The binder covers a surface made mostly of loops, where a tryptophan, two histidines and several prolines lie alongside an alanine and a glycine, with arginines nearby. The target is a Rieske (2Fe-2S) iron-sulfur domain protein from Haliscomenobacter, and the binder is an antibody Fv. Every structure and binding effect here is a computed estimate that experiments would have to confirm.

Target sequence: MRQRYYFSTLDEIVEGQFTIRELGNRSVGATLLHGKPIVVLNFCPHAGAPICSGKITPKQILEASHELTLDPEHPVLRCPWHGWEFSLENGRTVFESRLRLAYLEFEINESSIFVWV

Starting binder: VH: QVQLQQSGPRLVRPSQTLSLTCAISGDSIGSEVQVLSWIRQSPSRGLEWLGRTWVGGVSGNDYAVSVKSRITVNPDTSRNQFTLQLNSVTPEDTALYYCARMVLIEDDGEKTEKHYWGQGTLVTVSS VL: QSALTQPASVSGSPGQSITISCTGTSSDDDEEFFVNWYQQHPDKAPKVLLYEDSKRPSGVSSRFSGSKSGNTASLTISGLQAEDQADYHCSSYASGPYIVFGGGTKLTVL

Modelled complex:
Amino acid sequence: MRQRYYFSTLDEIVEGQFTIRELGNRSVGATLLHGKPIVVLNFCPHAGAPICSGKITPKQILEASHELTLDPEHPVLRCPWHGWEFSLENGRTVFESRLRLAYLEFEINESSIFVWV
Amino acid sequence: QVQLQQSGPRLVRPSQTLSLTCAISGDSIGSEVQVLSWIRQSPSRGLEWLGRTWVGGVSGNDYAVSVKSRITVNPDTSRNQFTLQLNSVTPEDTALYYCARMVLIEDDGEKTEKHYWGQGTLVTVSS
Amino acid sequence: QSALTQPASVSGSPGQSITISCTGTSSDDDEEFFVNWYQQHPDKAPKVLLYEDSKRPSGVSSRFSGSKSGNTASLTISGLQAEDQADYHCSSYASGPYIVFGGGTKLTVL
């Protein structure tokens, strides 16, 4: 919240994976959620993993019939260490937890992304 | 039985580089996620986390802001050890230095953490 | 960086229960992190007593338990024994990957 850093151009951001940059002394990742940029600290609040190196997948829903279905409208980010899953929409775990991803303030100016760290 | 054995100098002069080694016995730096850390302790500041590196996936490191410009933590998988380098030391770096290791282990289908600490190395920075 | 506040000392008699608190200084409701607890006997390295607020590593007695409510974590030692006399530390993540320790609590068994 102290300084604004150039992150990348908007064209460098790809849905389904994170683009990762070092901004000052912080590791920061950005991706698209339904075409809109989101920016998070590259840090899993569970055990400190580089969360942005994890996989983004559709949320899995266990139906009453015991069939699994996929919900691409609600993607989750799976932590590469312990496998905890966090909603990309609000950064919270799919179980229940007060642990959540740290979303960072950003702005877009003439197709460039700037992040407040 | 897994043990962390520390080695390194006990006296370092101001402006020099402090180098410490933490050797792991009874286990190896393998394919499992492992976080390798350095912590120091002094009467005036208590326990102070200095930084970490990790192996067993996408590599990386994190360093405390207070030492980030001077610190390097490196794994050495071939020698089953990891090191601390702290450049440009001053008397305020005098402390008892510990290495620590966290290993992510699967136990009955659940991932758990094993934690290990070295015995400590007292380092005095003095002219 | 944030600081964790612990009482400087606590005491208890053998067989009793005592609780040591660890309070964070962060006012940000969006940042909650697990707390670890460490036991340190004189001239020895710290030993992890609890991680993830309340999980005991193998070999740690069930007399040690942990809880967290709001901004305060608690370590409870039941059935206090003479060998429990030690320093106790807490730690937590602070603003990302950085770890902070509390100032430590000296437990005296009377």

Numbering runs sequentially along each chain, without an antibody scheme, and binder residues are marked heavy or light. Each step makes one or more swaps in the reference, the best design so far, and is judged against it.

Would you expect heavy tryptophan 54 to valine and glutamate 113 to leucine, with light phenylalanine 34 to leucine and tyrosine 93 to lysine, to loosen the binder's hold? Yes, the predicted hold loosens greatly. In the reference, heavy Trp54 rests on target Pro50 and Trp81, light Phe34 on target His46, Trp84 and Leu99, and light Tyr93 on target Phe43, Ala47 and Gly48, while heavy Glu113 makes only glancing contact. The variant cannot be placed reliably, plausibly because three aromatic rings go at once.

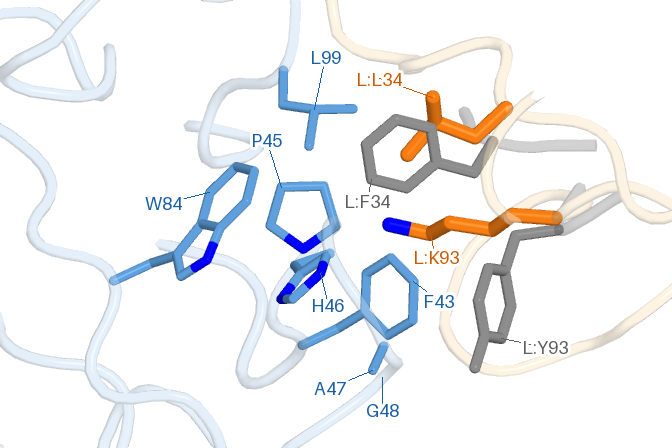
Light phenylalanine 34 to leucine and tyrosine 93 to lysine, laid onto the reference pose, with old side chains gray, new ones orange, and target residues including Phe43, His46 and Trp84 blue. Throughout, dashed lines are the polar contacts of just the one model drawn; some don't hold up in repeat predictions, and the text doesn't count them.

Can you tell me whether heavy arginine 52 to tyrosine with light tyrosine 93 to histidine binds more tightly or more loosely than the reference? Far more loosely, by prediction. Heavy Arg52 and light Tyr93 hydrogen-bond to the target backbone at Gly48 and Ala47 respectively. Disturbing both neighboring bonds may be the cost, but there is no trustworthy pose to check.

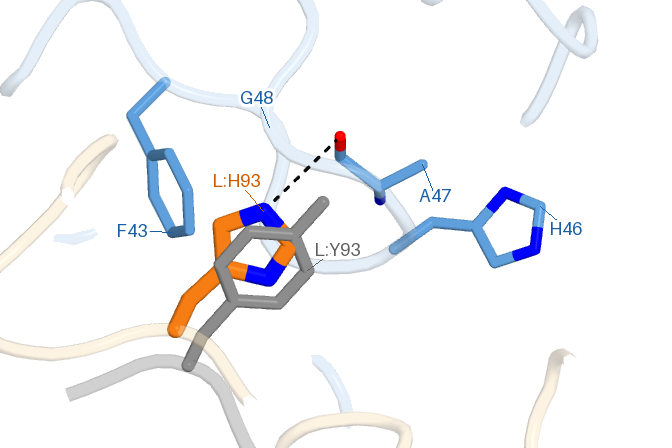
Light tyrosine 93 to histidine, beside target Phe43, Ala47 and Gly48.

Do heavy valine 33 to tryptophan and valine 35 to tyrosine, with light tyrosine 93 to methionine and tyrosine 98 to glutamine, leave binding intact? No, they severely impair modelled binding. Both heavy valines sit against target Trp81, where large rings may not fit. The light tyrosines also supply hydrogen bonds to the backbone of target Ala47 and Asn25. With the variant's placement uncertain, the blame cannot be divided.

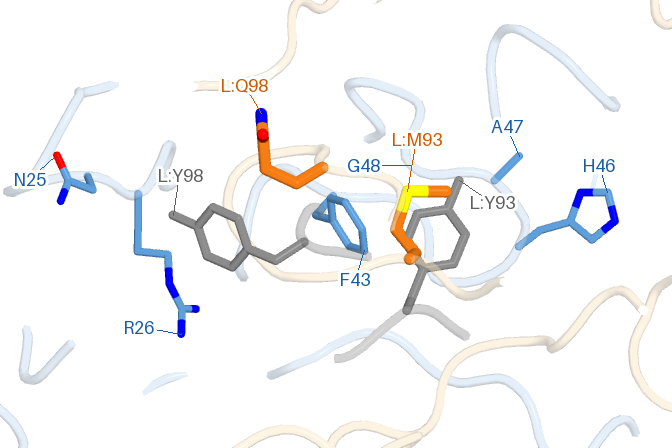
Light tyrosine 93 to methionine and tyrosine 98 to glutamine, with target Asn25, Arg26 and Ala47.

How, does heavy valine 35 to alanine change binding? It boosts predicted binding. Valine presses on target Trp81, whereas alanine only grazes it, and the binder shifts. Heavy Trp54 gains target Gly48 and Ala49, and heavy Val58 reaches target Pro50, although the light chain gives up some contact with target Phe43 and Arg26. The smaller side chain seems to let the heavy chain settle more closely. This variant becomes the reference.

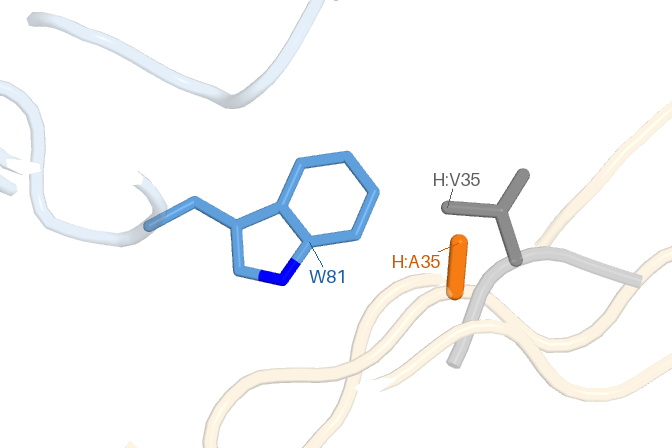
Heavy valine 35 to alanine, beside target Trp81.

Could heavy serine 31 to valine and tryptophan 54 to phenylalanine, with light phenylalanine 34 to leucine and glycine 96 to asparagine, boost binding? No, binding is expected to fall sharply. Heavy Phe54 keeps target Pro50 and Trp81 but loses target Gly48 and Ala49, suggesting that tryptophan's broader ring matters. The other swaps may contribute, though light Leu34 still meets target His46, light Asn96 brushes target Arg26, and heavy position 31 stays off the target.

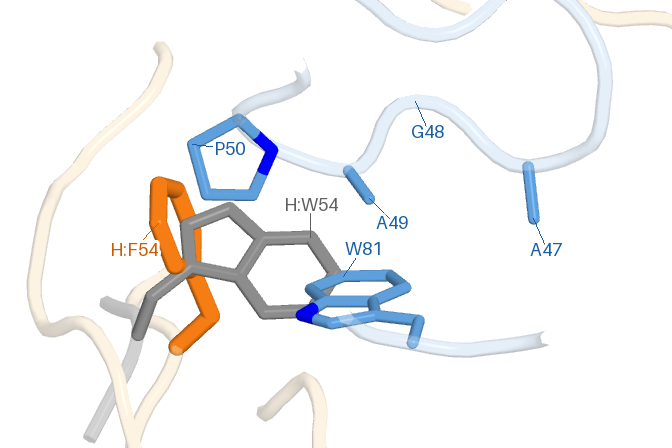
Heavy tryptophan 54 to phenylalanine, with target Gly48, Ala49, Pro50 and Trp81.

Would you classify light aspartate 29 to glutamine with aspartate 30 to glutamate as affinity-enhancing, affinity-reducing or neutral? Neutral, as computed. Light position 30 loses its salt bridge to target Arg98, while light Gln29 gains a backbone hydrogen bond to that arginine. The two changes may offset each other, and the reference stands.

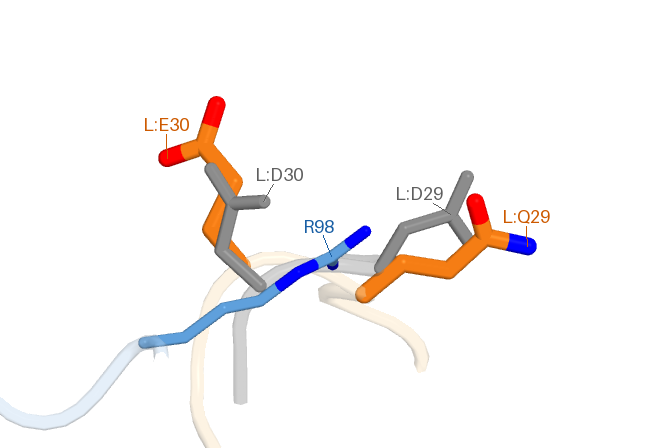
Light aspartate 29 to glutamine and aspartate 30 to glutamate, beside target Arg98.

Would you expect light tyrosine 93 to leucine with glycine 96 to serine to loosen the hold? No, the predicted hold tightens. In this reference, light Tyr93 leans only on target Ala47, whereas leucine reaches target Phe43, Pro45, Ala47 and Gly48. Light Ser96 skims target Arg26 and Phe43 just as glycine does. The likelier cause is therefore leucine, whose branched, nonpolar shape may follow this loop better than a flat ring. Both swaps carry forward.

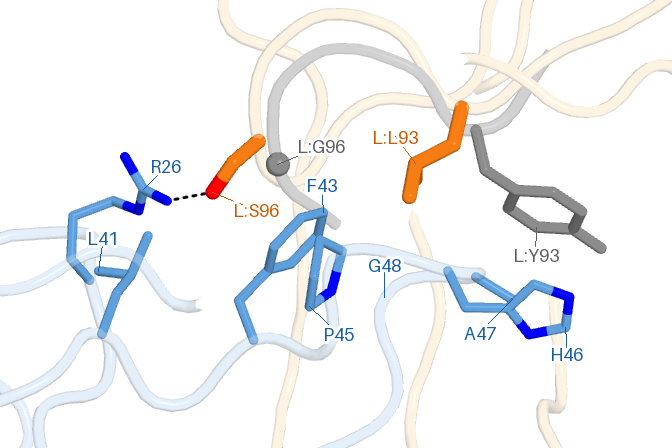
Light tyrosine 93 to leucine and glycine 96 to serine, with target Arg26, Phe43, Pro45 and Ala47.

With heavy methionine 102 to valine and valine 103 to isoleucine, plus light serine 27 to tyrosine and glutamate 31 to aspartate, is binding tighter or looser? Neither; it is modelled as about the same. Heavy Val102 preserves the nonpolar contact with target Trp81, and the other new side chains make no lasting contact. Light Glu32 gains a salt bridge to target Arg98 without evident benefit, and the swaps are not kept.

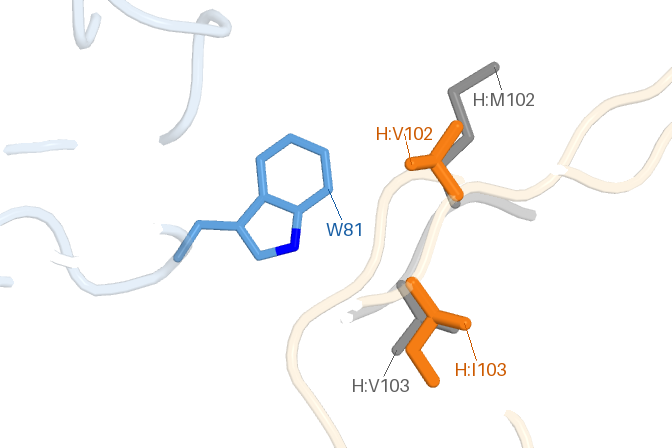
Heavy methionine 102 to valine and valine 103 to isoleucine, with target Trp81.

Do light aspartate 29 to lysine and glutamate 32 to arginine leave binding intact? No, predicted binding suffers badly. Light Glu32 hydrogen-bonds to target Ser97 and the backbone of target Arg98, while light Asp29 has no regular partner. Turning two negative charges positive near an arginine probably causes repulsion, though no dependable pose emerges to show it.

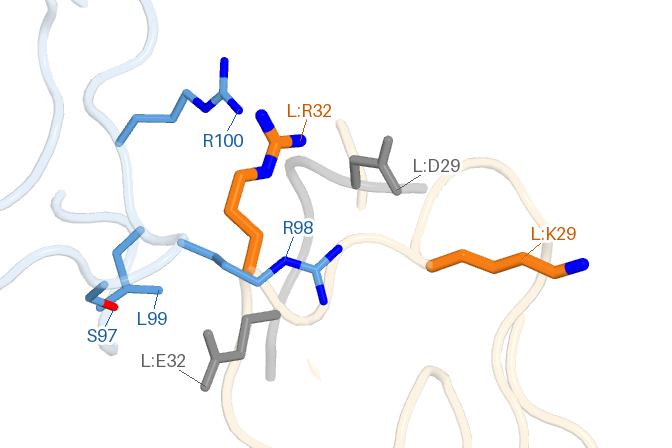
Light aspartate 29 to lysine and glutamate 32 to arginine, with target Ser97, Arg98 and Arg100.

What do heavy leucine 104 to methionine and light leucine 93 to glutamine do to binding? They greatly erode computed binding. Heavy Met104 lies on target Trp81 and His82, as leucine does. Light Gln93 gains a hydrogen bond to the backbone of target Ala47 but lets go of target Phe43, Pro45 and Gly48. One polar bond seems a poor exchange for that packing, although the methionine may share the blame.

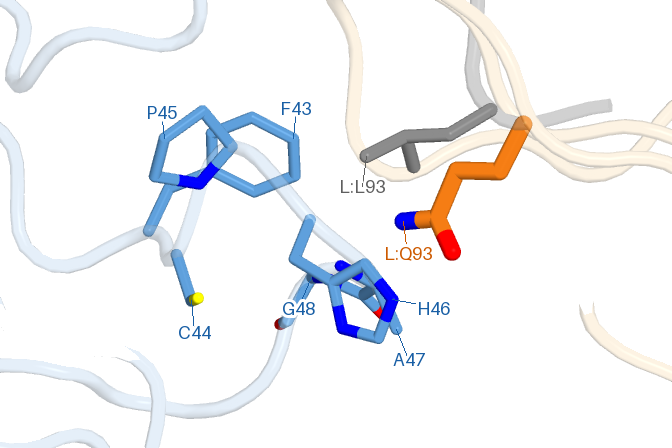
Light leucine 93 to glutamine, with target Phe43, Pro45, Ala47 and Gly48.

Could heavy alanine 35 to serine with light glutamate 52 to arginine strengthen binding? No, a large reduction is predicted. Heavy Ser35 loses a faint touch on target Trp81, yet light Arg52 keeps the hydrogen bond to target His46 and adds one to target His82. The contacts do not explain the drop. Perhaps a positive charge is unwelcome beside these histidines, or serine's hydroxyl lacks a partner.

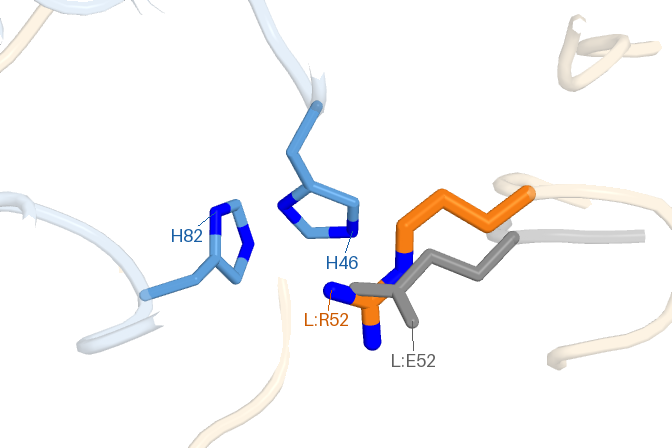
Light glutamate 52 to arginine, beside target His46 and His82.

Is the combination of heavy methionine 102 to leucine and leucine 104 to phenylalanine with light phenylalanine 34 to alanine and proline 97 to isoleucine enhancing, reducing or neutral? Strongly affinity-reducing, by prediction. Both heavy positions line target Trp81, light Phe34 spans target His46, Trp84 and Leu99, and light Pro97 meets target Arg26 and Phe43. Alanine may leave a hollow while the new phenylalanine crowds its neighbors, but the pose is too uncertain to say.

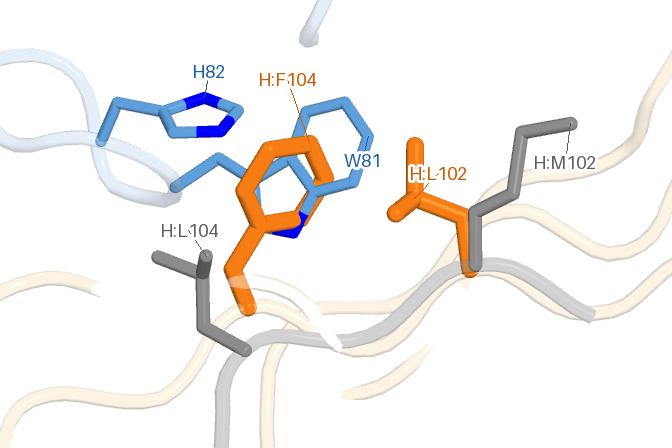
Heavy methionine 102 to leucine and leucine 104 to phenylalanine, laid onto the reference pose by target Trp81 and His82.

Would you expect light serine 27 to glycine, glutamate 31 to aspartate, glutamate 52 to aspartate and serine 96 to glycine to loosen the hold? No, the modelled hold tightens. Light Asp52 keeps the hydrogen bond and packing with target His46, and light Asp31 just reaches target Arg98. Contacts at light positions 27 and 96 are unchanged, and heavy Arg52 loses its hydrogen bond to target Gly48. A shorter acid might hold the histidine with less flexibility to give up, but the contacts offer no clear explanation. All four swaps enter the reference.

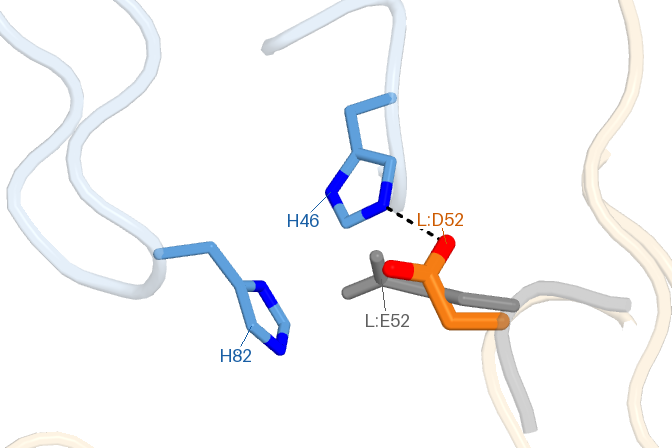
Light glutamate 52 to aspartate, beside target His46 and His82.

Can you say whether heavy valine 33 to proline with light leucine 93 to tyrosine binds more tightly or more loosely? Much more loosely, as computed. Heavy Val33 nestles against target Pro80 and Trp81, and light Leu93 against target Pro45, Ala47 and Gly48. The variant finds no convincing position. Proline may distort its loop, and the returning tyrosine may undo leucine's closer fit.

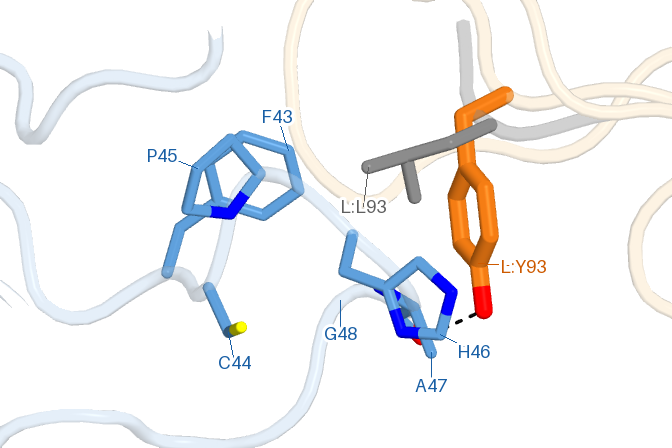
Light leucine 93 to tyrosine, with target Pro45, Ala47 and Gly48.

Does heavy methionine 102 to tryptophan leave binding intact? No, this swap alone severely impairs predicted binding. Methionine lays a slim, flexible chain against target Trp81. A rigid double ring probably cannot fit the same space, although without a reliable pose the clash remains an inference.

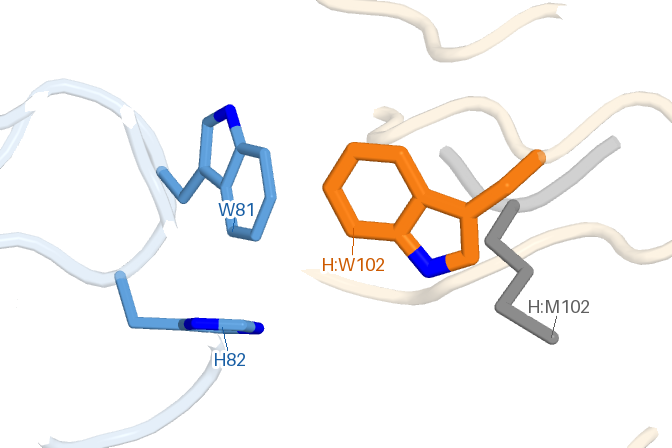
Heavy methionine 102 to tryptophan, beside target Trp81 and His82.

How does heavy tryptophan 54 to tyrosine change binding? It sharply erodes modelled binding. Tyrosine still covers target Ala49, Pro50 and Trp81, but trades packing on target Gly48 for a hydrogen bond to its backbone. Despite some gains elsewhere, heavy Val33, Arg52 and Val58 lose target Pro80, Gly48 and Ser53 respectively. As with phenylalanine earlier, a single ring appears too small to seat this part of the interface.

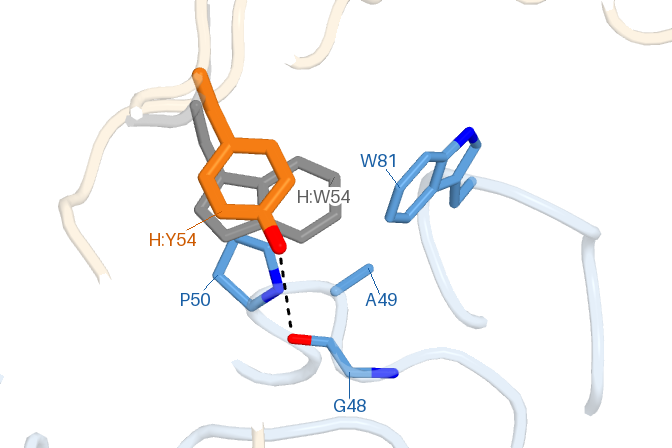
Heavy tryptophan 54 to tyrosine, with target Gly48, Ala49, Pro50 and Trp81.

Could heavy glutamate 113 to tyrosine boost binding? No, it is expected to reduce it. Glutamate hydrogen-bonds to target His82, whereas tyrosine leans on target Trp81 instead. An acidic partner for the histidine seems worth more than the added aromatic contact, and the reference stays.

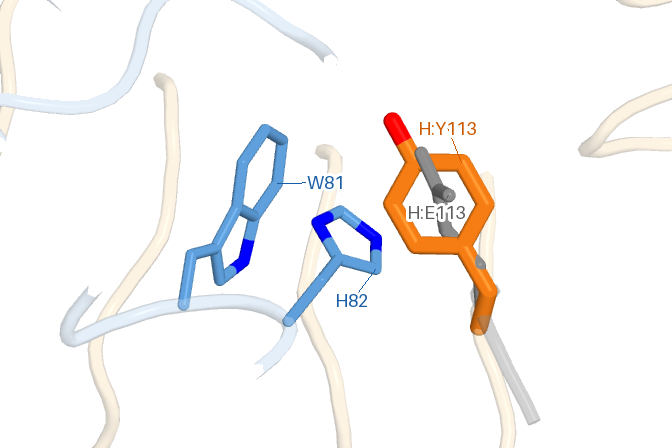
Heavy glutamate 113 to tyrosine, beside target Trp81 and His82.

The best design overall is the one from the thirteenth step, predicted to bind far better than the start. It carries heavy valine 35 to alanine, together with light serine 27 to glycine, glutamate 31 to aspartate, glutamate 52 to aspartate and tyrosine 93 to leucine. Light position 96 is back to its starting glycine.

Final binder: VH: QVQLQQSGPRLVRPSQTLSLTCAISGDSIGSEVQALSWIRQSPSRGLEWLGRTWVGGVSGNDYAVSVKSRITVNPDTSRNQFTLQLNSVTPEDTALYYCARMVLIEDDGEKTEKHYWGQGTLVTVSS VL: QSALTQPASVSGSPGQSITISCTGTSGDDDDEFFVNWYQQHPDKAPKVLLYDDSKRPSGVSSRFSGSKSGNTASLTISGLQAEDQADYHCSSLASGPYIVFGGGTKLTVL

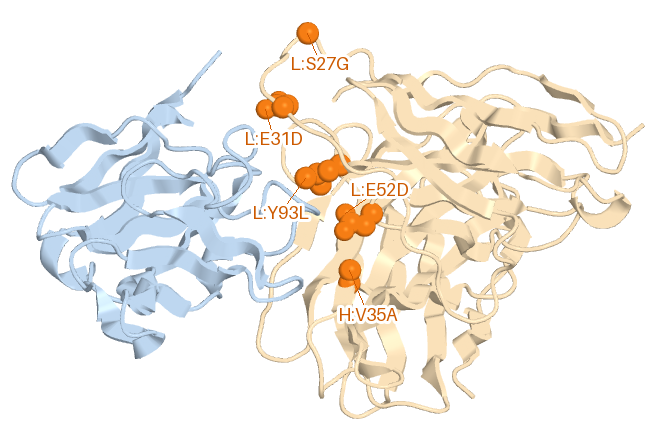
The whole final complex, with the target pale blue, the binder pale orange, and side chains that differ from the start as orange spheres.

What, then, does this target want? The predictions favor a fitted, nonpolar surround for target Trp81, built from heavy Val33, Trp54, Met102 and Leu104, with a small alanine at heavy position 35. Heavy position 54 does best as tryptophan, which also spans target Gly48 to Pro50, with heavy Val58 alongside and heavy Arg52 bonding to the backbone of target Ala47. On the light chain, they favor branched, nonpolar Leu93 against target Pro45, Ala47 and Gly48, aromatic Phe34 across target His46, Trp84 and Leu99, and Pro97 on target Phe43, though this evidence comes from combined swaps. The target histidines appear to prefer acids, with light Asp52 serving His46 and heavy Glu113 serving His82.

The predictions argue against a bulky ring at heavy position 102, a smaller ring at heavy position 54 and, more tentatively, new positive charges near the target's histidines or its Arg98. At heavy position 54 and light position 93, they favor keeping broad packing over trading it for a hydrogen bond.